Mutating a minibinder against a DUF4878 domain-containing protein

The target was a DUF4878 domain-containing protein from a Gemmatimonadota bacterium, and the sequence used may represent a single domain of it.

Target sequence: MKLLPRTFGALLFGLLLSCGSQNEQFETPYDTFRAHQKAIKEGDLDLLWRTYSLAYRDQQVRASWRRLWREMPSEKTTALLQREISEEEIINDQIAYLLFDPTTLESERQSPFFYFIRENKEWKITTHLDSTFHQALERAIEQGEYKLPESF

The starting binder was a helical miniprotein of 94 residues: EEEEEELEVTEKLKRMLIRRILRIARKFFKGDKKIFRIAIKIAKKIKKASSKTVKYLLYLFDIAFSDDDDLDDEEKEKAARRLFRKFLRILKRR

Structure prediction before any mutation:
């Protein structure tokens, strides 16, 4: 009996390690947002960096970016953590957005969107400056994958 | 209940977008009655716009004013004129 559970447990442990890999962490835009929130709360700048798109990261000097986050006033990080998602929209297999409740934003000048682009099967936070994102959005509109009202 | 929450968020987005448009109109177009009237017309049309249209207009606003610090007032005014004309075209009704 004891040998059977140990042998079975070792097999299951190996399977669990294979199945429990971190490949699923950024499976949806909301999953990535949760990781982003966790990273801010815990000060995990490596995780935080991984939640961003290649386009975002290419525009950063990583040492300066890390210093900016490390030195951010607690008031600012608290405000980022208090933002509430009202909607998740997956436009297609390449792009998505999360919509914040505008009343939970620090300022009405802040964008109510988190923009997402899919990279290697993971959803990454990007910005409106990401030309790949807005080209994909224009293509999605043209192809009917994201339908705007007829008034176009 | 979920439908009520979605409608509330849409109205918040409309107010946000309208306030942004009117702030730009007051800042740059007080002396240009034509463009100022276009901004008012856009604001009125946004009140009747669908949720998807309002979200798309907010996205276009993000693009147009992505980096305020690098643009001088003349460049910002030109960007605003292009944006308002695009908004009016998107919101056009017969």
């Amino acid at each position: 009996m004891k040998l059977l559970p140990r042998t079975f447990g070792a097999l299951l442990f190996g399977l669990l390690l294979s199945c429990g890999s971190q490949n699923e962490q950024f499976e949806t835009p909301y999953d990535t947002f949760r990781a982003h929130q966790k990273a801010i709360k815990e000060g995990d700048l490596d995780l935080l960096w991984r939640t961003y798109s290649l386009a975002y990261r290419d525009q950063q000097v990583r040492a300066s970016w890390r210093r900016l986050w490390r030195e951010m006033p607690s008031e600012k990080t608290t405000a980022l953590l208090q933002r509430e998602i009202s909607e998740e929209e997956i436009i297609n297999d390449q792009i998505a957005y999360l919509l914040f409740d505008p009343t939970t934003l620090e300022s009405e000048r802040q964008s109510p969107f988190f923009y997402f682009i899919r990279e290697n099967k993971e959803w990454k936070i990007t910005t409106h400056l990401d030309s790949t994102f807005h080209q994909a959005l224009e293509r999605a509109i043209e192809q009917g994958e994201y339908k705007l009202p007829e008034s176009f | 209940e979920e439908e009520e929450e979605e409608l509330e968020v849409t109205e918040k987005l409309k107010r946000m977008l309208i306030r942004r448009i009117l702030r730009i109109a007051r800042k740059f177009f007080k002396g240009d009655k034509k463009i100022f009237r276009i901004a008012i017309k856009i604001a009125k049309k946004i009140k009747k716009a669908s949720s998807k249209t309002v979200k798309y207009l907010l996205y276009l606003f993000d693009i147009a004013f992505s980096d305020d610090d690098d643009l001088d007032d003349e460049e910002k005014e030109k960007a605003a004129r292009r944006l308002f004309r695009k908004f009016l075209r998107i919101l056009k009704r017969r």

The site on the target took in strands bearing Glu87, Glu89, Tyr97, Phe113 and Tyr115, a helix running through Phe133, Leu137 and Ile141, and loops around Glu108, His128 and Tyr146. The binder faced it mainly with its first and third helices. All structures and binding changes described here are predictions of a computational model, not experimental observations. Each step was made on the running best and compared with it.

Step 1. Arg20→Asp ranked worse than the starting design. From the binder's first helix, Arg20 had hydrogen-bonded to the backbone of target Glu108, Arg109 and Gln110, whereas Asp20 made no lasting contact. Binder Met16 also lost touch with target Glu108, and binder Asp62 with target His128. Aspartate is short and cannot donate hydrogen bonds to backbone carbonyls as arginine can, which probably left this loop less well held. The starting design remained the running best.

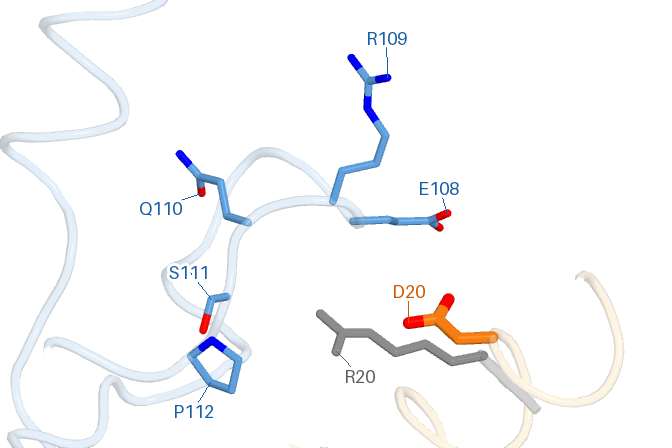
Binder Arg20→Asp beside target residues Glu108 to Pro112, with the old side chain in gray, the new one in orange and the target's residues in blue. In every panel, a dashed line is a polar contact in that particular model; the text goes by what most predictions agree on, which may be fewer bonds.

Step 2. Lys52→Arg was predicted to boost binding. Early in the third helix, Lys52 had rested against target Tyr146. Arg52 kept that contact and added a salt bridge to target Glu89, plausibly because its longer side chain and broad guanidinium group could reach the acid while staying on the ring. Nearby, binder Ser50 and Thr53 came against target Pro149 and Glu150, respectively, and binder Tyr59 met target His128, so the gain may have been spread over several positions. This design became the running best.

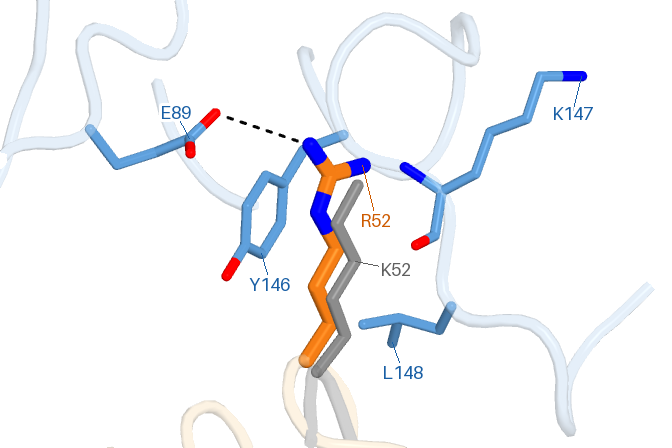
Binder Lys52→Arg with target Glu89, Tyr146, Lys147 and Leu148.

Step 3. Arg19→Ala + Tyr56→Arg ranked far worse, and the model could no longer place the binder on the target with confidence. Arg19, in the first helix, had formed a salt bridge with target Glu108. Tyr56, in the third, had lain against target Leu137, Ile141 and Leu148 while hydrogen-bonding to Glu138. Alanine cannot form a salt bridge, and a charged arginine is a poor substitute for a ring on a hydrophobic patch. Either mutation or both could have been responsible, and neither was kept.

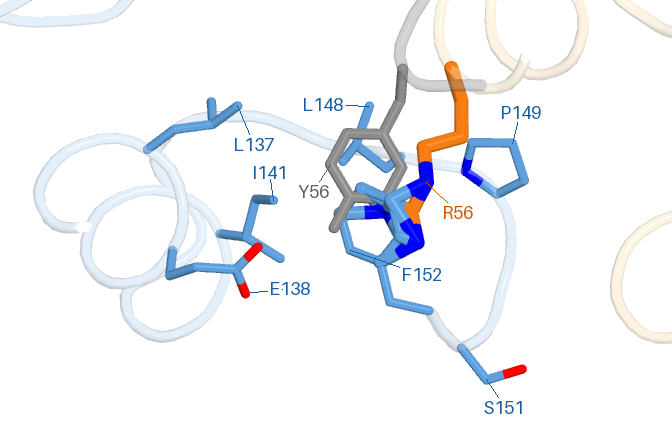
Binder Tyr56→Arg with target residues including Leu137, Glu138, Ile141 and Leu148.

Step 4. Tyr59→Phe ranked about level with the running best. In the middle of the third helix, Tyr59 had contacted target Tyr115, His128, Phe133 and Leu137 and hydrogen-bonded to His134. Phe59 gave up the histidines, kept the other partners, and reached target Ile91, Tyr97, Phe113 and Tyr146. Contacts also shifted elsewhere, including loss of the salt bridge from binder Lys12 to target Asp101. The wider hydrophobic contact may have offset the lost polar interactions. Tyr59 was retained.

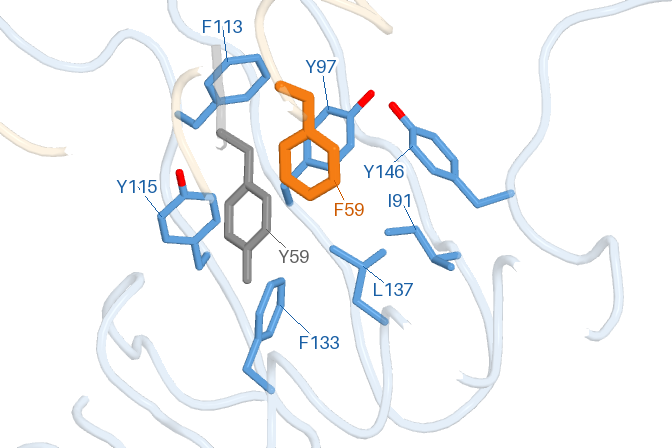
Binder Tyr59→Phe among target Ile91, Tyr97, Phe113, Tyr115, Phe133, Leu137 and Tyr146.

Step 5. Tyr59→Trp was predicted to diminish binding. Like phenylalanine, tryptophan left target His128 and His134, stayed with Tyr115 and Leu137, and reached Tyr97, Phe113 and Tyr146. Unlike phenylalanine, it lost Phe133 and did not reach Ile91. Since Phe59 had been tolerated, the missing hydroxyl was unlikely to be the whole explanation. More likely, the bulky indole fitted this pocket less well than a single ring did. The mutation was dropped.

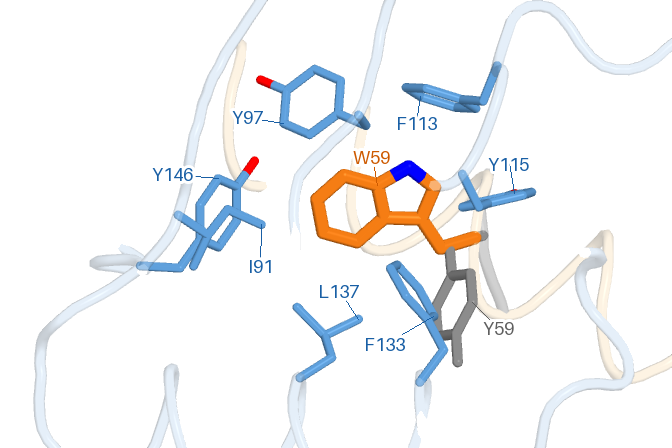
Binder Tyr59→Trp among target residues including Tyr97, Phe113, Tyr115, Phe133 and Leu137.

Step 6. Asp62→Glu + Ile63→Val ranked better. Toward the end of the third helix, Asp62 had hydrogen-bonded to target Ser111 and Tyr115 and leaned on His128. Glu62 preserved all of this and fitted more closely against Ser111. Ile63 had only grazed target His128 and His134, and Val63 grazed just His128. Binder Lys12 also gained a hydrogen bond to target Thr103. Glutamate's extra methylene may have seated the carboxylate more comfortably, but the mutations were not tested separately, so neither could be given the credit. Both were carried forward in the new running best.

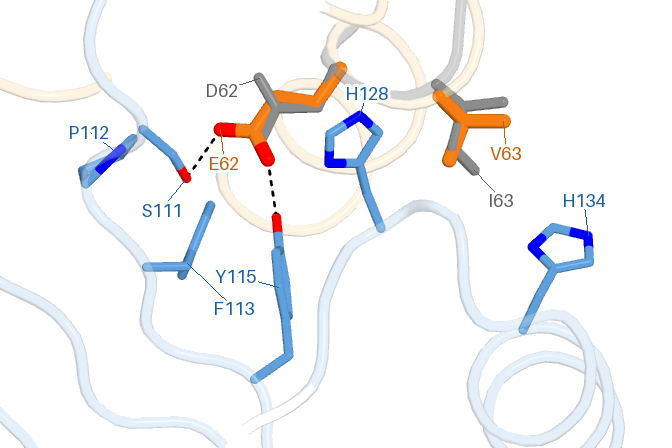
Binder Asp62→Glu + Ile63→Val with target residues including Ser111, Tyr115, His128 and His134.

Step 7. Ile21→Val + Phe61→Tyr was predicted to be harmless but no help. Neither position 21, in the first helix, nor position 61, in the third, had a stable contact with the target before or after. Both mutations were conservative, removing a methyl group and adding a hydroxyl, and the interface had little apparent reason to respond. The running best was unchanged.

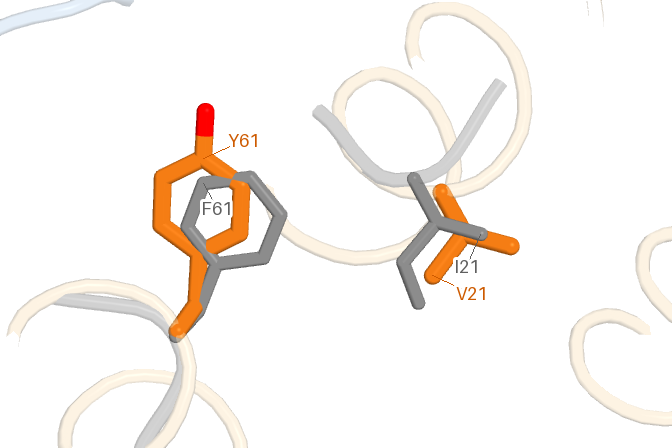
Binder Ile21→Val + Phe61→Tyr, with no target residue close enough to be drawn.

Step 8. Arg52→Tyr left the ranking essentially where it was. The salt bridge to target Glu89 disappeared, but Tyr52 lay against Glu89, Tyr146 and Lys147 and made a hydrogen bond involving the backbone with Tyr146. Binder Ser50 lost a hydrogen bond to target Glu150. The salt bridge was therefore not indispensable. Arginine and tyrosine both end in a flat group and both spanned Glu89 and Tyr146, which lysine had not, and this may have been what mattered. Arg52 stayed.

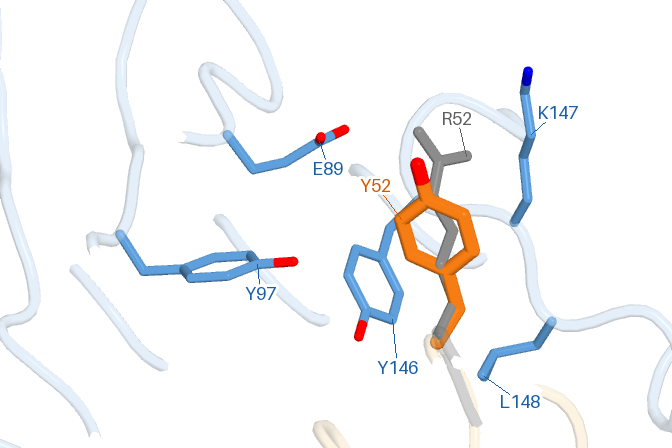
Binder Arg52→Tyr with target residues including Glu89, Tyr146 and Lys147.

Step 9. Lys12→Arg made no appreciable difference to predicted binding. In the first helix, both side chains formed a salt bridge with target Asp101 and rested on Pro102 and Thr103, although arginine lacked lysine's hydrogen bond to Thr103. A long, positively charged residue of either kind seemed to suit this spot. The running best kept Lys12.

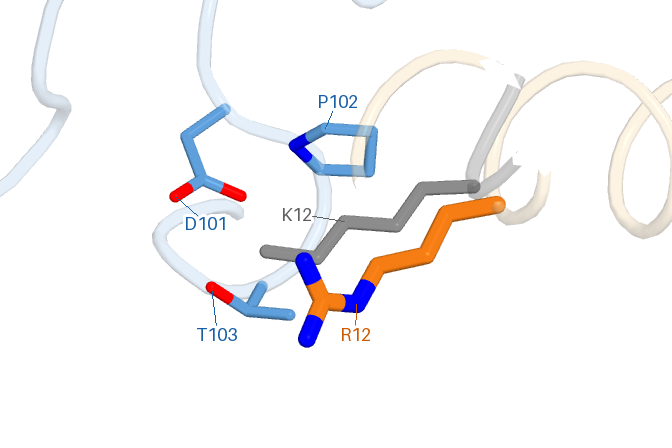
Binder Lys12→Arg with target Asp101, Pro102 and Thr103.

Step 10. Ser50→Pro ranked about the same as the running best. In the loop before the third helix, Ser50 had touched target Pro149 and hydrogen-bonded to Glu150. Proline, which has neither a hydroxyl nor a backbone NH, lost those bonds, and binder Thr53 also let go of Glu150. In exchange, Pro50 stayed on Pro149 and, along with binder Ala49, met target Phe152. Polar contacts appeared to have been traded evenly for nonpolar ones, and the mutation was not adopted.

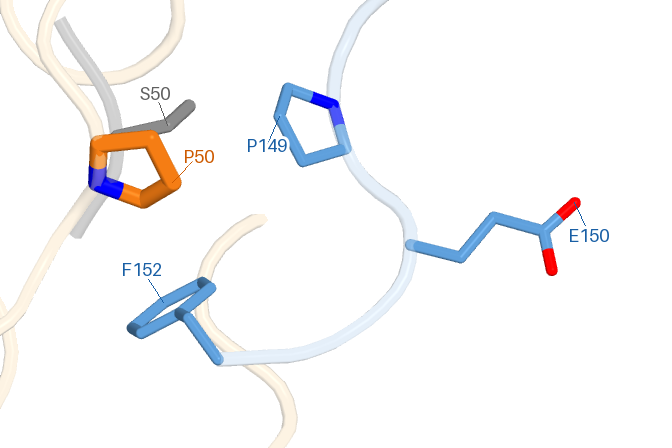
Binder Ser50→Pro with target Pro149, Glu150 and Phe152.

Step 11. Thr53→Ile was predicted to be neutral. Near the start of the third helix, Thr53 had touched and hydrogen-bonded to target Glu150, while the nonpolar Ile53 lay against Leu148 instead. Binder Ser50 lost its bonds to Glu150 too, but binder Arg52 picked up the backbone of target Lys147 and a contact with Pro149. As in step 10, the target's C-terminal tail seemed to accept either kind of contact. Thr53 was retained.

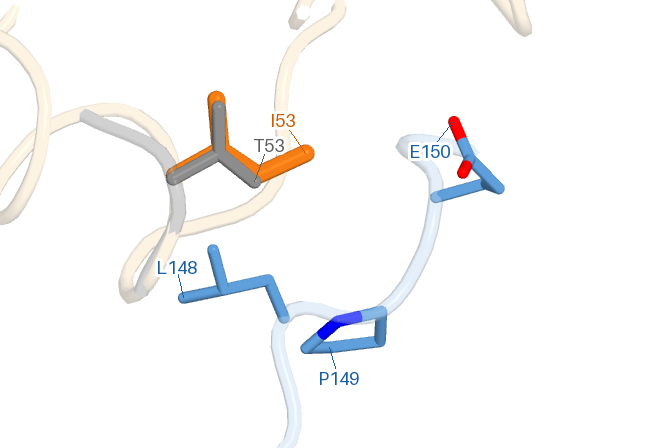
Binder Thr53→Ile with target Leu148, Pro149 and Glu150.

Step 12. With Phe28→Tyr + Ile35→Met, the ranking hardly moved. These positions, in the binder's first and second helices, made no persistent contact with the target in either form. The replacements were similar in size to the originals and were presumably absorbed without disturbing the binding face. Neither was carried forward.

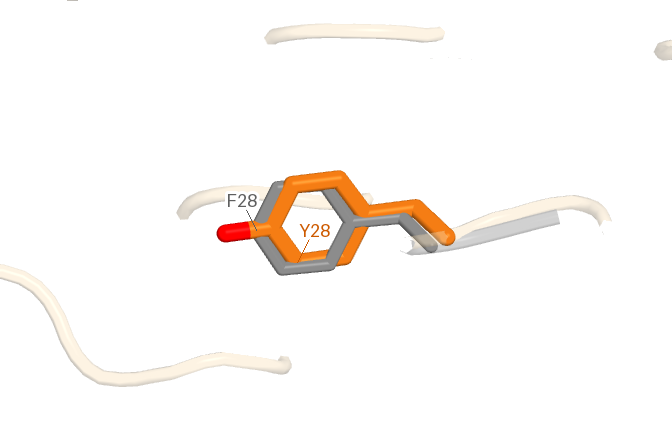
Binder Phe28→Tyr, with no target residue near enough to be drawn.

Step 13. Lys55→Leu + Asp68→Asn was predicted to be harmful. Lys55, in the third helix, had laid its aliphatic stem on target Tyr97 and Phe113, with a salt bridge to Glu87 and a hydrogen bond to Tyr97. Leu55 kept the ring contacts and added Leu99, but could make neither polar interaction. Binder Lys12 also lost its hydrogen bond to target Thr103. Loop position 68 had no lasting target contact either way, so the loss of lysine's charged tip was the likelier cause, though it was not isolated. The pair was discarded.

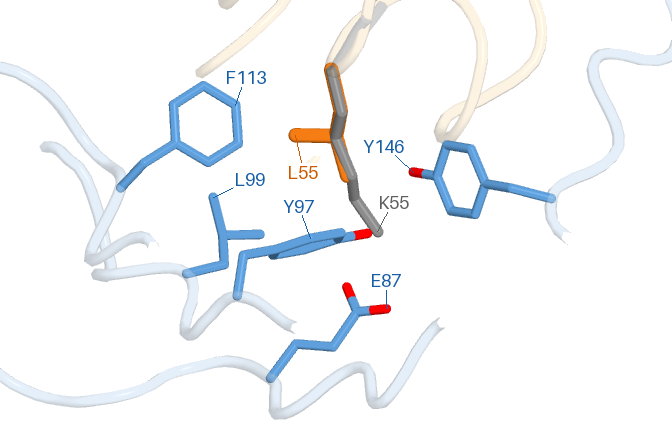
Binder Lys55→Leu with target residues including Glu87, Tyr97, Leu99 and Phe113.

Step 14. Ser50→Pro + Leu58→Ile ranked on a par with the running best. Pro50 repeated the exchange seen in step 10, giving up target Glu150 for Phe152. In the third helix, Leu58 had rested on target Phe113, and Ile58 touched both Phe113 and Pro112. Because proline alone had been neutral, the isoleucine was probably harmless too, offering much the same hydrophobic surface as leucine. Neither mutation was kept.

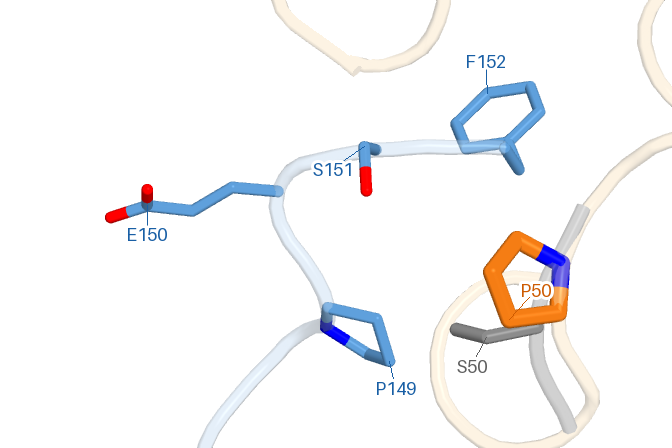
Binder Ser50→Pro with target Pro149, Glu150, Ser151 and Phe152.

Step 15. Ile90→Thr brought no clear change in predicted binding. Ile90, in the fourth helix, had only brushed target Glu150 and Ser151. Thr90 formed a main-chain hydrogen bond with Ser151, an interaction that does not use the threonine hydroxyl and that seemed to count for little at the rim of the site. The running best stood.

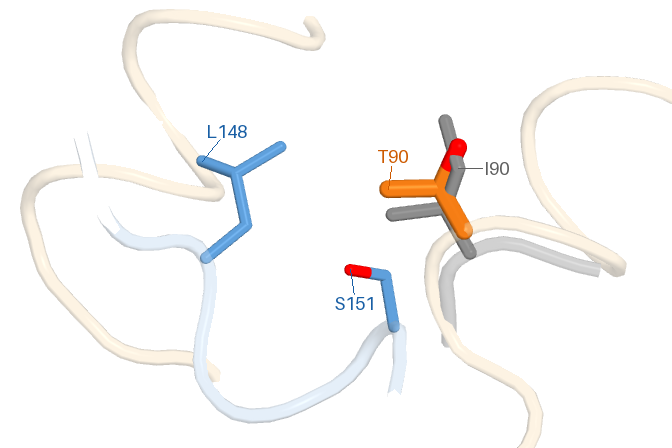
Binder Ile90→Thr with target Leu148 and Ser151.

The best design overall was the one from step 6, carrying Lys52→Arg + Asp62→Glu + Ile63→Val. It ranked far better than the starting design, and its interface was predicted with confidence.

Final sequence: EEEEEELEVTEKLKRMLIRRILRIARKFFKGDKKIFRIAIKIAKKIKKASSRTVKYLLYLFEVAFSDDDDLDDEEKEKAARRLFRKFLRILKRR

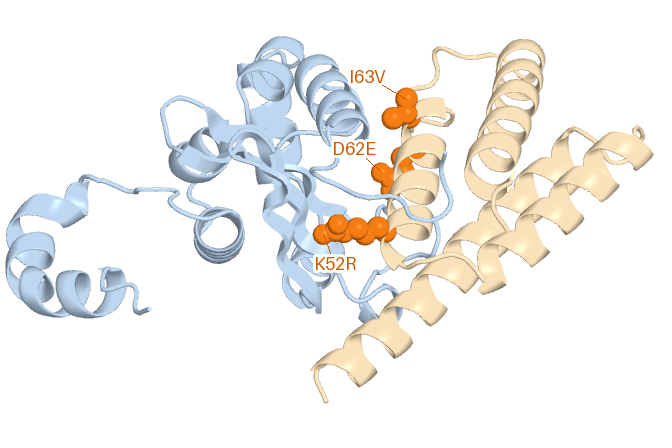
The whole final complex, with the target in pale blue, the binder in pale orange and the side chains that differ from the start as orange spheres.

For this target, the predictions favored a third helix that combined aromatic and charged side chains. Binder position 59 suited a single ring, tyrosine or phenylalanine, against target Tyr115, Phe133 and Leu137. Tyr56 covered target Leu137, Ile141 and Leu148, and leucine or isoleucine at 58 covered Phe113. Around these, the favored residues were arginine or tyrosine at 52 to span target Glu89 and Tyr146, lysine at 55 to pair with Glu87, and glutamate at 62 to bond with Ser111 and Tyr115, the last tested only together with Val63.

On the first helix, the predictions favored Arg20 for the backbone of the target's Glu108 loop and either lysine or arginine at 12 for Asp101, while the untested Leu13 and Met16 covered target Pro102 and Pro112. Binder positions 50, 53 and 90 accepted both polar and nonpolar residues, and conservative mutations away from the interface gained nothing. The predictions argued against aspartate at 20 and tryptophan at 59. They also argued against Ala19 with Arg56 and Leu55 with Asn68, although those mutations were judged only as pairs.